# Fitting a helical minibinder to HPr

A single histidine gives the phosphocarrier protein HPr its name, holding a phosphoryl group in transit during bacterial sugar uptake. Near it lies a helical patch of leucine and methionine, bordered by serines and acidic loops. That surface, on HPr from Corynebacterium, is the site for the 64-residue minibinder examined here.

The target sequence: MASKTVKVGSTVGLHARPATVIADAAGEYDDEILLTLVGGDDDDETDAASSLMIMAMGAEFGDEVVVTSDNAEAVEAIAALIAKNLDDE

The starting binder: SRAKLRRALQGNIARFYEAMRRINVRIRRARREGRPAGDVRRLEDIRQSIQDRFAGVRRQLAAL

Every structure and every effect on binding below comes from a computer model, with nothing measured.

The binder presents two helices. At the outset, the first lies across HPr's Leu52 and Met53 and the acidic loop from Asp44 to Asp47, while the second meets HPr's Thr20, Met55, Ala56 and Glu60. Each step makes one or more swaps in the incumbent, the best design so far, and is judged against it.

## The middle of the first helix

What happens with Ala19Trp? The swap is predicted to be very harmful. The binder's Ala19 rests against HPr's Leu52, and with tryptophan there the model finds no reliable way to dock the proteins. The likely reason is space: a double ring cannot fit where a methyl group lets the helix lie close.

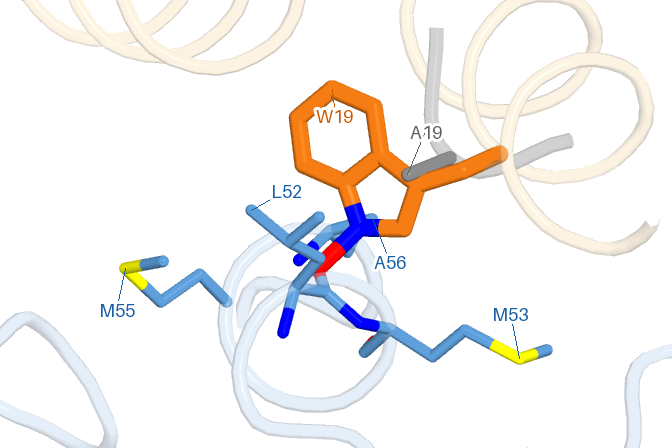
Ala19Trp, with the old side chain in gray, the new one in orange, and HPr's Leu52, Met53, Met55 and Ala56 in blue. The close-ups each come from a single predicted structure, whose polar contacts are dashed; the text counts only contacts that most of the models share.

How does Arg22Leu fare, one turn along? It is predicted to destabilize the complex. The binder's Arg22 lies against HPr's Asp44 and Met53 and hydrogen bonds to the backbone of Glu45. Leucine is shorter and its side chain cannot donate a hydrogen bond, which may be why this variant has no dependable placement.

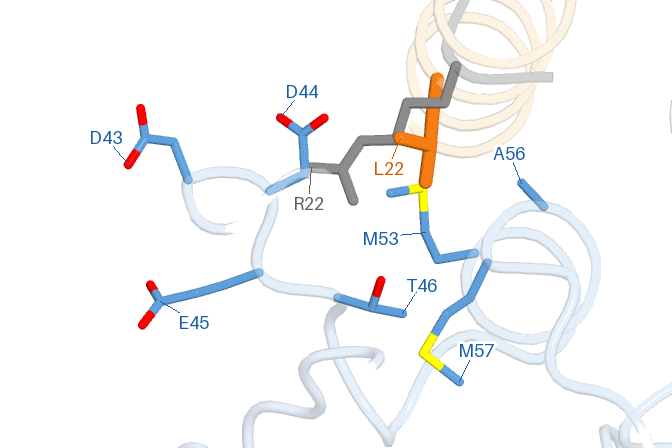
Arg22Leu beside HPr's Asp44, Glu45, Thr46 and Met53.

And Arg22Lys? This swap is also predicted to be harmful, so the starting design remains the incumbent. Lysine keeps the positive charge, yet the docking is again uncertain. Charge alone seems insufficient, and HPr's acidic loop may need arginine's reach and its flat, hydrogen-bonding tip.

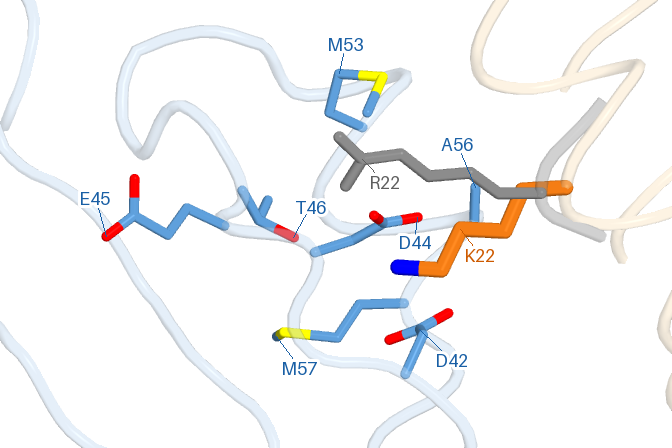
Arg22Lys near HPr's Asp42, Asp44, Glu45 and Met53.

## Around HPr's Ser50, Ser51 and Leu52

What does Val57Phe do in the second helix? It is predicted to stabilize the complex greatly, and it is carried forward. Valine makes no lasting contact with the target, whereas phenylalanine reaches HPr's Leu52, probably shielding that greasy side chain from water. Elsewhere, the binder's Lys4 gains a salt bridge to HPr's Glu28, and its Ala19 now meets HPr's Met53.

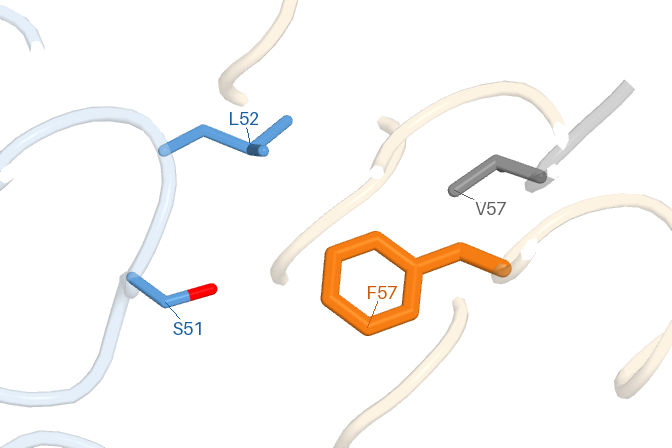
Val57Phe next to HPr's Ser51 and Leu52.

Where does Arg15Met, in the first helix, leave the design? The change is predicted to be very harmful. Methionine keeps arginine's contacts with HPr's Ser50 and Met53 but gives up the salt bridge to Asp47. The binder's Lys4, Phe16 and Ala19 lose contacts too, so the cost may reflect a shift of the whole helix in this design more than the missing charge.

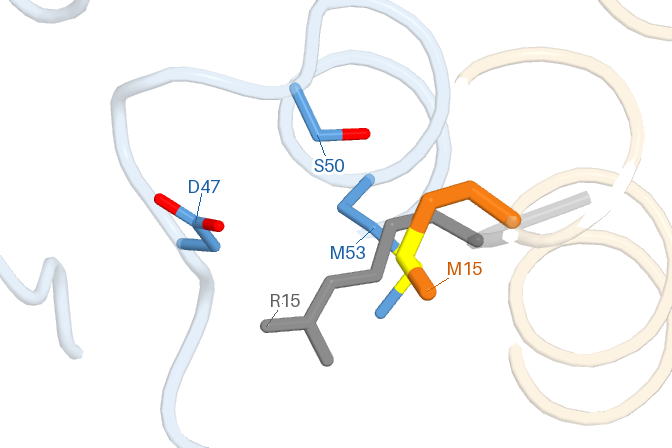
Arg15Met with HPr's Asp47, Ser50 and Met53.

What about Asn12Glu, a turn earlier? Predicted to be very helpful, it becomes part of the incumbent. Asparagine only grazes HPr's Ser50, Ser51 and Leu52. Glutamate hydrogen bonds to both serines and to the backbone of Ser51 and Leu52. These residues sit at the start of a target helix, where exposed backbone NH groups make a natural home for a negative charge, which plausibly explains the gain.

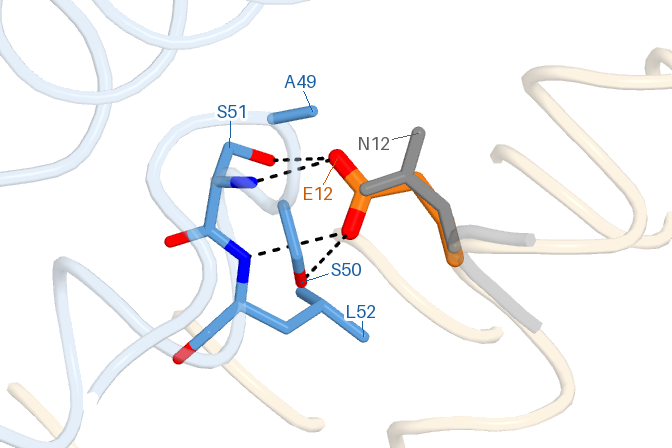
Asn12Glu facing HPr's Ser50, Ser51 and Leu52.

How does the second helix take Arg53Phe? The swap is predicted to destabilize the complex severely. Arginine hydrogen bonds to HPr's Thr20 and leans on Met55, while phenylalanine lies against Ser51, Leu52 and Met55. Meanwhile the binder's Glu12 loses its hold on HPr's Ser50, and its Lys4 loses the salt bridge. A rigid ring here may crowd the neighboring serine site.

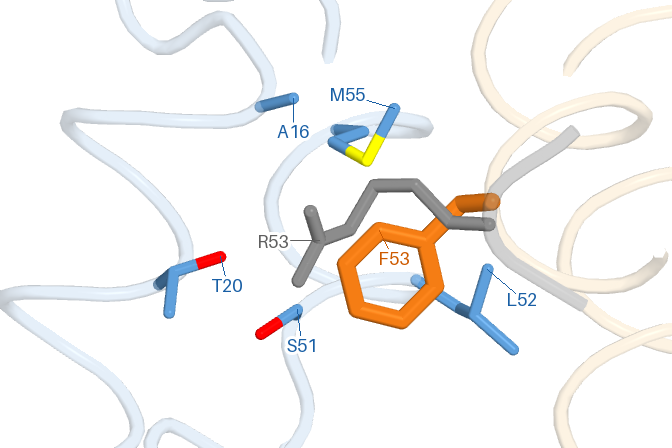
Arg53Phe among HPr's Thr20, Ser51, Leu52 and Met55.

What comes of Arg15Ala? It is predicted to be harmless, with no gain to displace the incumbent. Alanine still touches HPr's Met53, and the salt bridge to Asp47 disappears without evident cost. The contacts do not fully explain the contrast with methionine, though the binder now has Glu12, which may steady this stretch of helix.

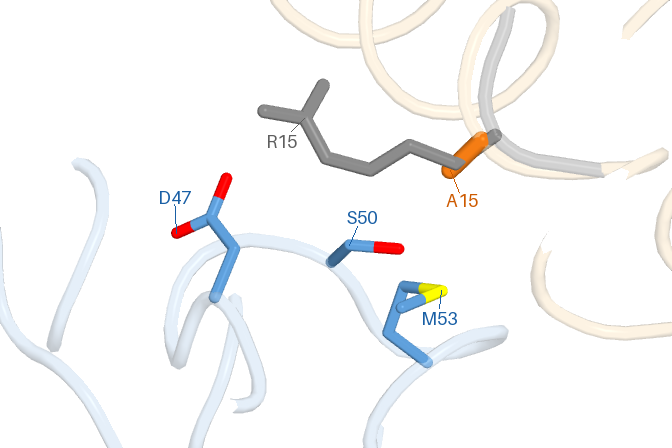
Arg15Ala alongside HPr's Asp47, Ser50 and Met53.

## Across the methionine patch

What if Arg15Ala, Tyr17Pro and Arg26Leu arrive together in the first helix? The combination is predicted to be helpful, and all three swaps are kept. Ala15 retains contact with HPr's Met53 while dropping the bridge to Asp47. Position 17 has no stable target contact before or after. Leu26 trades arginine's hydrogen bonds to the backbone of HPr's Ala56 and Met57 for a light brush against those residues and Gly58. These contacts do not explain the gain, and no single swap can claim it, especially as proline usually strains a helix.

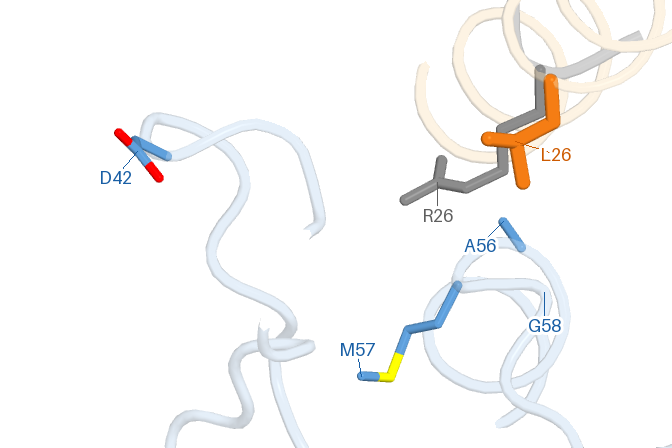
Arg26Leu near HPr's Ala56, Met57 and Gly58.

Does Phe57Ile change anything? It is predicted to be neutral, so phenylalanine stays. Isoleucine also reaches HPr's Leu52. The binder's Glu12 and Arg53 settle against that leucine as well, while Arg53 loses its hydrogen bond to HPr's Thr20. Position 57 apparently needs a hydrophobic side chain larger than valine, with or without a ring.

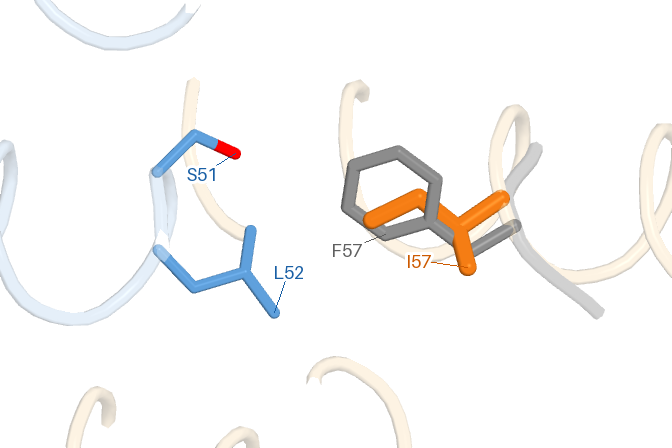
Phe57Ile beside HPr's Ser51 and Leu52.

What is the effect of Ser49Phe, midway along the second helix? The swap is predicted to make little difference and is set aside. Serine scarcely reaches HPr's Met55, whereas phenylalanine covers His15, Ala16 and Met55. However, the binder's Arg53 loses its contacts with HPr's Thr20 and Met55, so gains and losses may cancel.

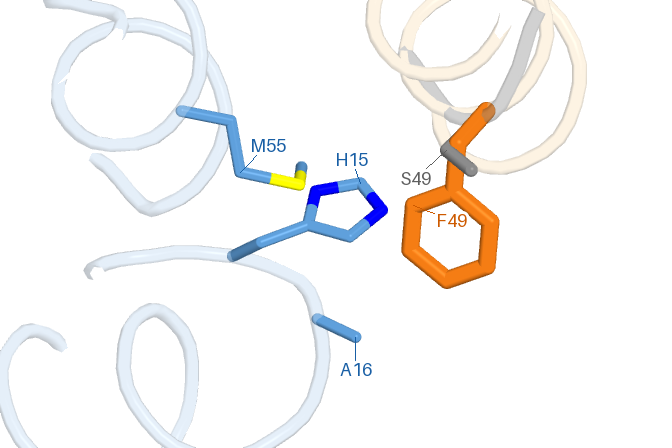
Ser49Phe with HPr's His15, Ala16 and Met55.

How does Arg22Tyr compare with the incumbent? It is predicted to destabilize the complex sharply. By now the arginine hydrogen bonds to HPr's Thr46 as well as the Glu45 backbone. Tyrosine touches HPr's Asp44, Ala56 and Met57, but makes neither bond and leaves Met53. Together with the leucine and lysine results, this suggests a site specific to arginine.

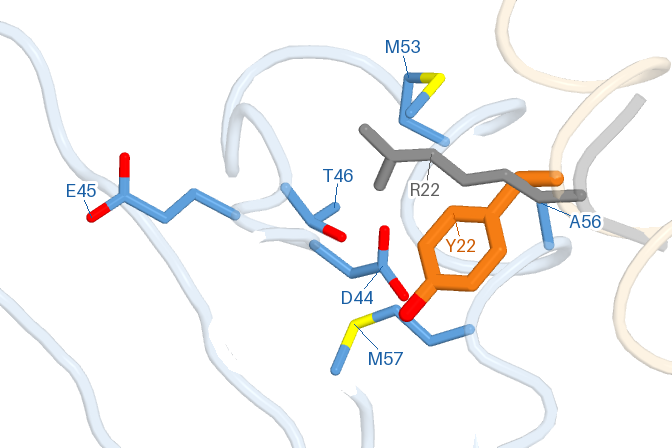
Arg22Tyr amid HPr's Asp44, Glu45, Thr46, Met53, Ala56 and Met57.

What follows from Arg53Gln? This one is predicted to be harmless, and the incumbent stands. Glutamine hydrogen bonds to HPr's Ser51 in place of Thr20, keeps Met55 and adds Leu52, which the binder's Ile50 now touches too. The Thr20 bond therefore looks replaceable. Flexibility and a polar tip may be what separate arginine and glutamine from phenylalanine here.

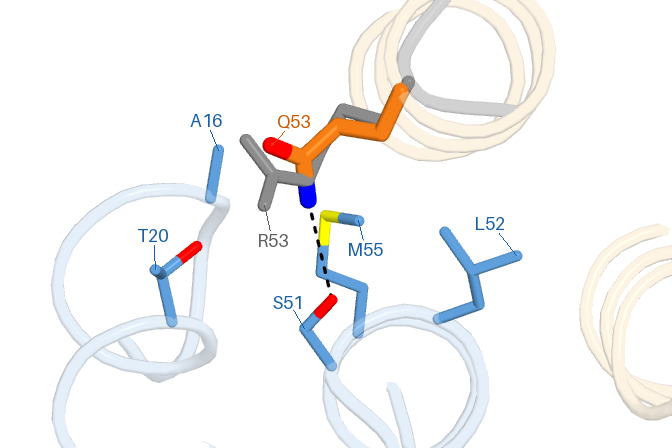
Arg53Gln among HPr's Thr20, Ser51, Leu52 and Met55.

## Along the length of the first helix

What does Leu26Val bring? It is predicted to be harmful. Leucine skims HPr's Ala56, Met57 and Gly58, and valine skims only the first two. The binder's Arg22 actually gains a salt bridge to HPr's Asp44, and its Ile23 a contact with HPr's Ala56, so the contacts offer no clear explanation. Valine's shorter reach or lower preference for helices could contribute.

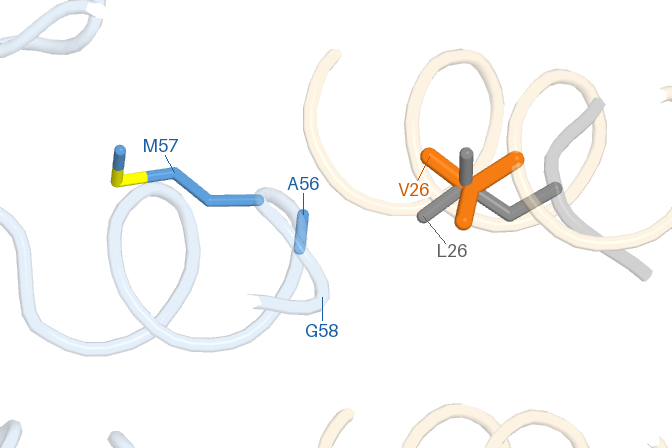
Leu26Val next to HPr's Ala56, Met57 and Gly58.

How about Lys4Arg, near the binder's N terminus? The swap is predicted to leave stability about where it is, and lysine remains. Lysine forms a salt bridge with HPr's Glu28, which arginine only just reaches. An ion pair at the rim, where water competes for both charges, probably contributes little.

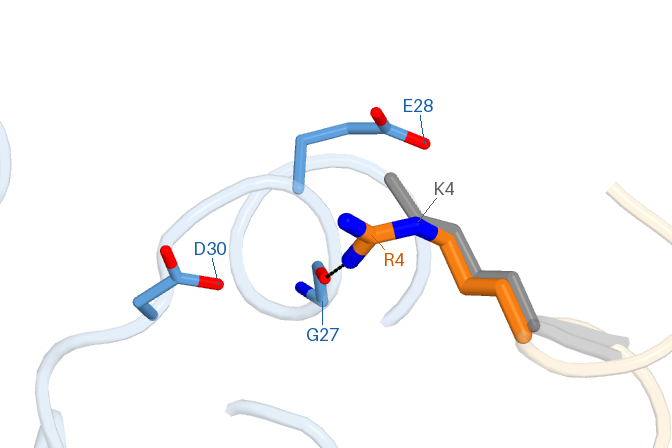
Lys4Arg near HPr's Gly27, Glu28 and Asp30.

What does Ala19Trp do in the present incumbent? Once more it is predicted to be very harmful. The alanine now nestles against both Leu52 and Met53 of HPr, and the tryptophan variant cannot be placed with any certainty. Improvements elsewhere apparently cannot make up for so much bulk in the center.

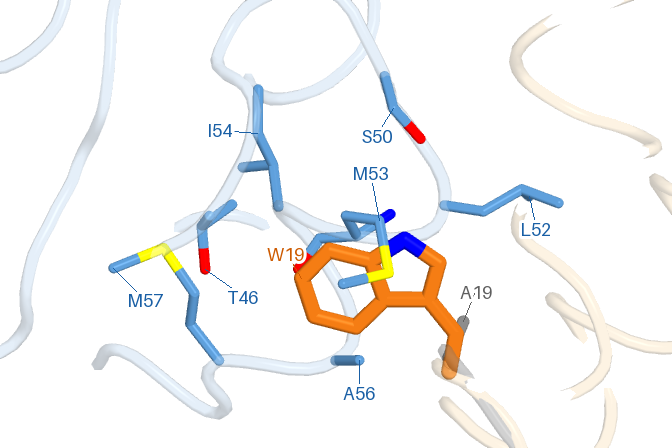
Ala19Trp laid onto the incumbent's pose, with HPr's Thr46, Leu52, Met53, Ala56 and Met57.

How does the design respond to Arg21Tyr? The swap is predicted to be harmless, but it brings no advantage and is not kept. The binder's Arg21 has only a glancing contact with HPr's Asp44, and tyrosine has no consistent partner on the target. Unlike its neighbor Arg22, this position seems to face mostly away from the interface.

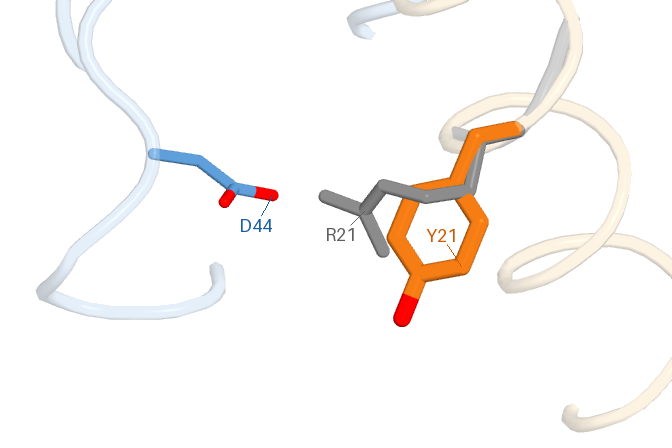
Arg21Tyr near HPr's Asp44.

And Glu12Tyr, Ala15Tyr and Leu26Gln in combination? Together they are predicted to destabilize the complex greatly. In the incumbent, these positions bond to HPr's serines, touch its Met53 and brush the area around its Met57, respectively. The variant has no trustworthy docked structure. Losing the glutamate's hydrogen bonds is a plausible cause, as is crowding by two rings, but the swaps cannot be judged separately.

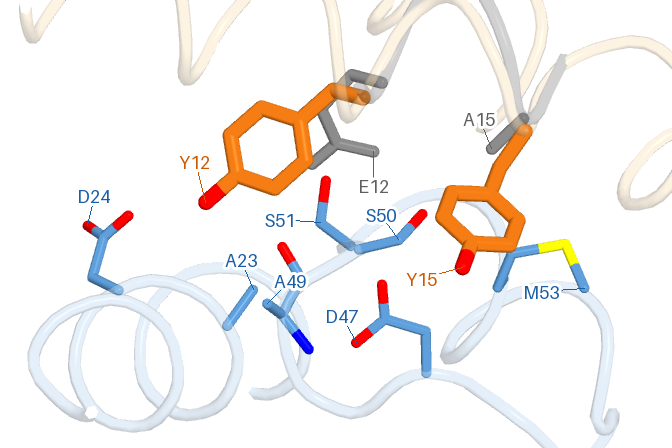
Glu12Tyr and Ala15Tyr laid onto the incumbent's pose, with HPr's Asp47, Ala49, Ser50, Ser51 and Met53.

## The whole interface

The best design of the series: SRAKLRRALQGEIAAFPEAMRRINVLIRRARREGRPAGDVRRLEDIRQSIQDRFAGFRRQLAAL

It carries Asn12Glu, Arg15Ala, Tyr17Pro, Arg26Leu and Val57Phe. Its complex with HPr is predicted to be far more stable than that of the starting binder, and the model is confident about the interface.

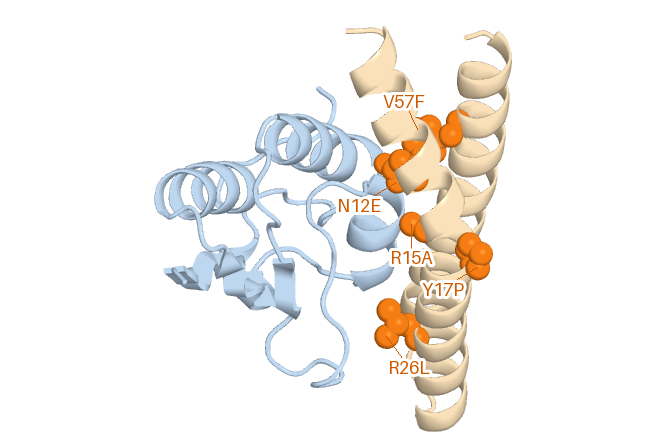
The final complex, with HPr in pale blue, the binder in pale orange, and the side chains that differ from the start as orange spheres.

The predictions favor a binder that covers HPr's Leu52, Met53 and Met55 closely and anchors the edges of that patch with hydrogen bonds. On the binder's first helix, that means glutamate at 12 for the target's serines and exposed backbone, a small residue such as alanine at 19, and arginine at 22 for the acidic loop. On the second helix, they favor phenylalanine or isoleucine at 57 to reach HPr's Leu52, and a flexible, polar side chain such as arginine or glutamine at 53. The binder's Phe16, Arg42, Ile46 and Ile50 also line the modelled interface, though no step tests them.

Once Glu12 is present, alanine is enough at binder position 15, and leucine is preferred to valine at 26. Positions 4, 21 and 49 tolerate the swaps tried. The predictions argue against bulk at 19, methionine at 15, a ring at 53, and replacing Arg22, even with a lysine of the same charge.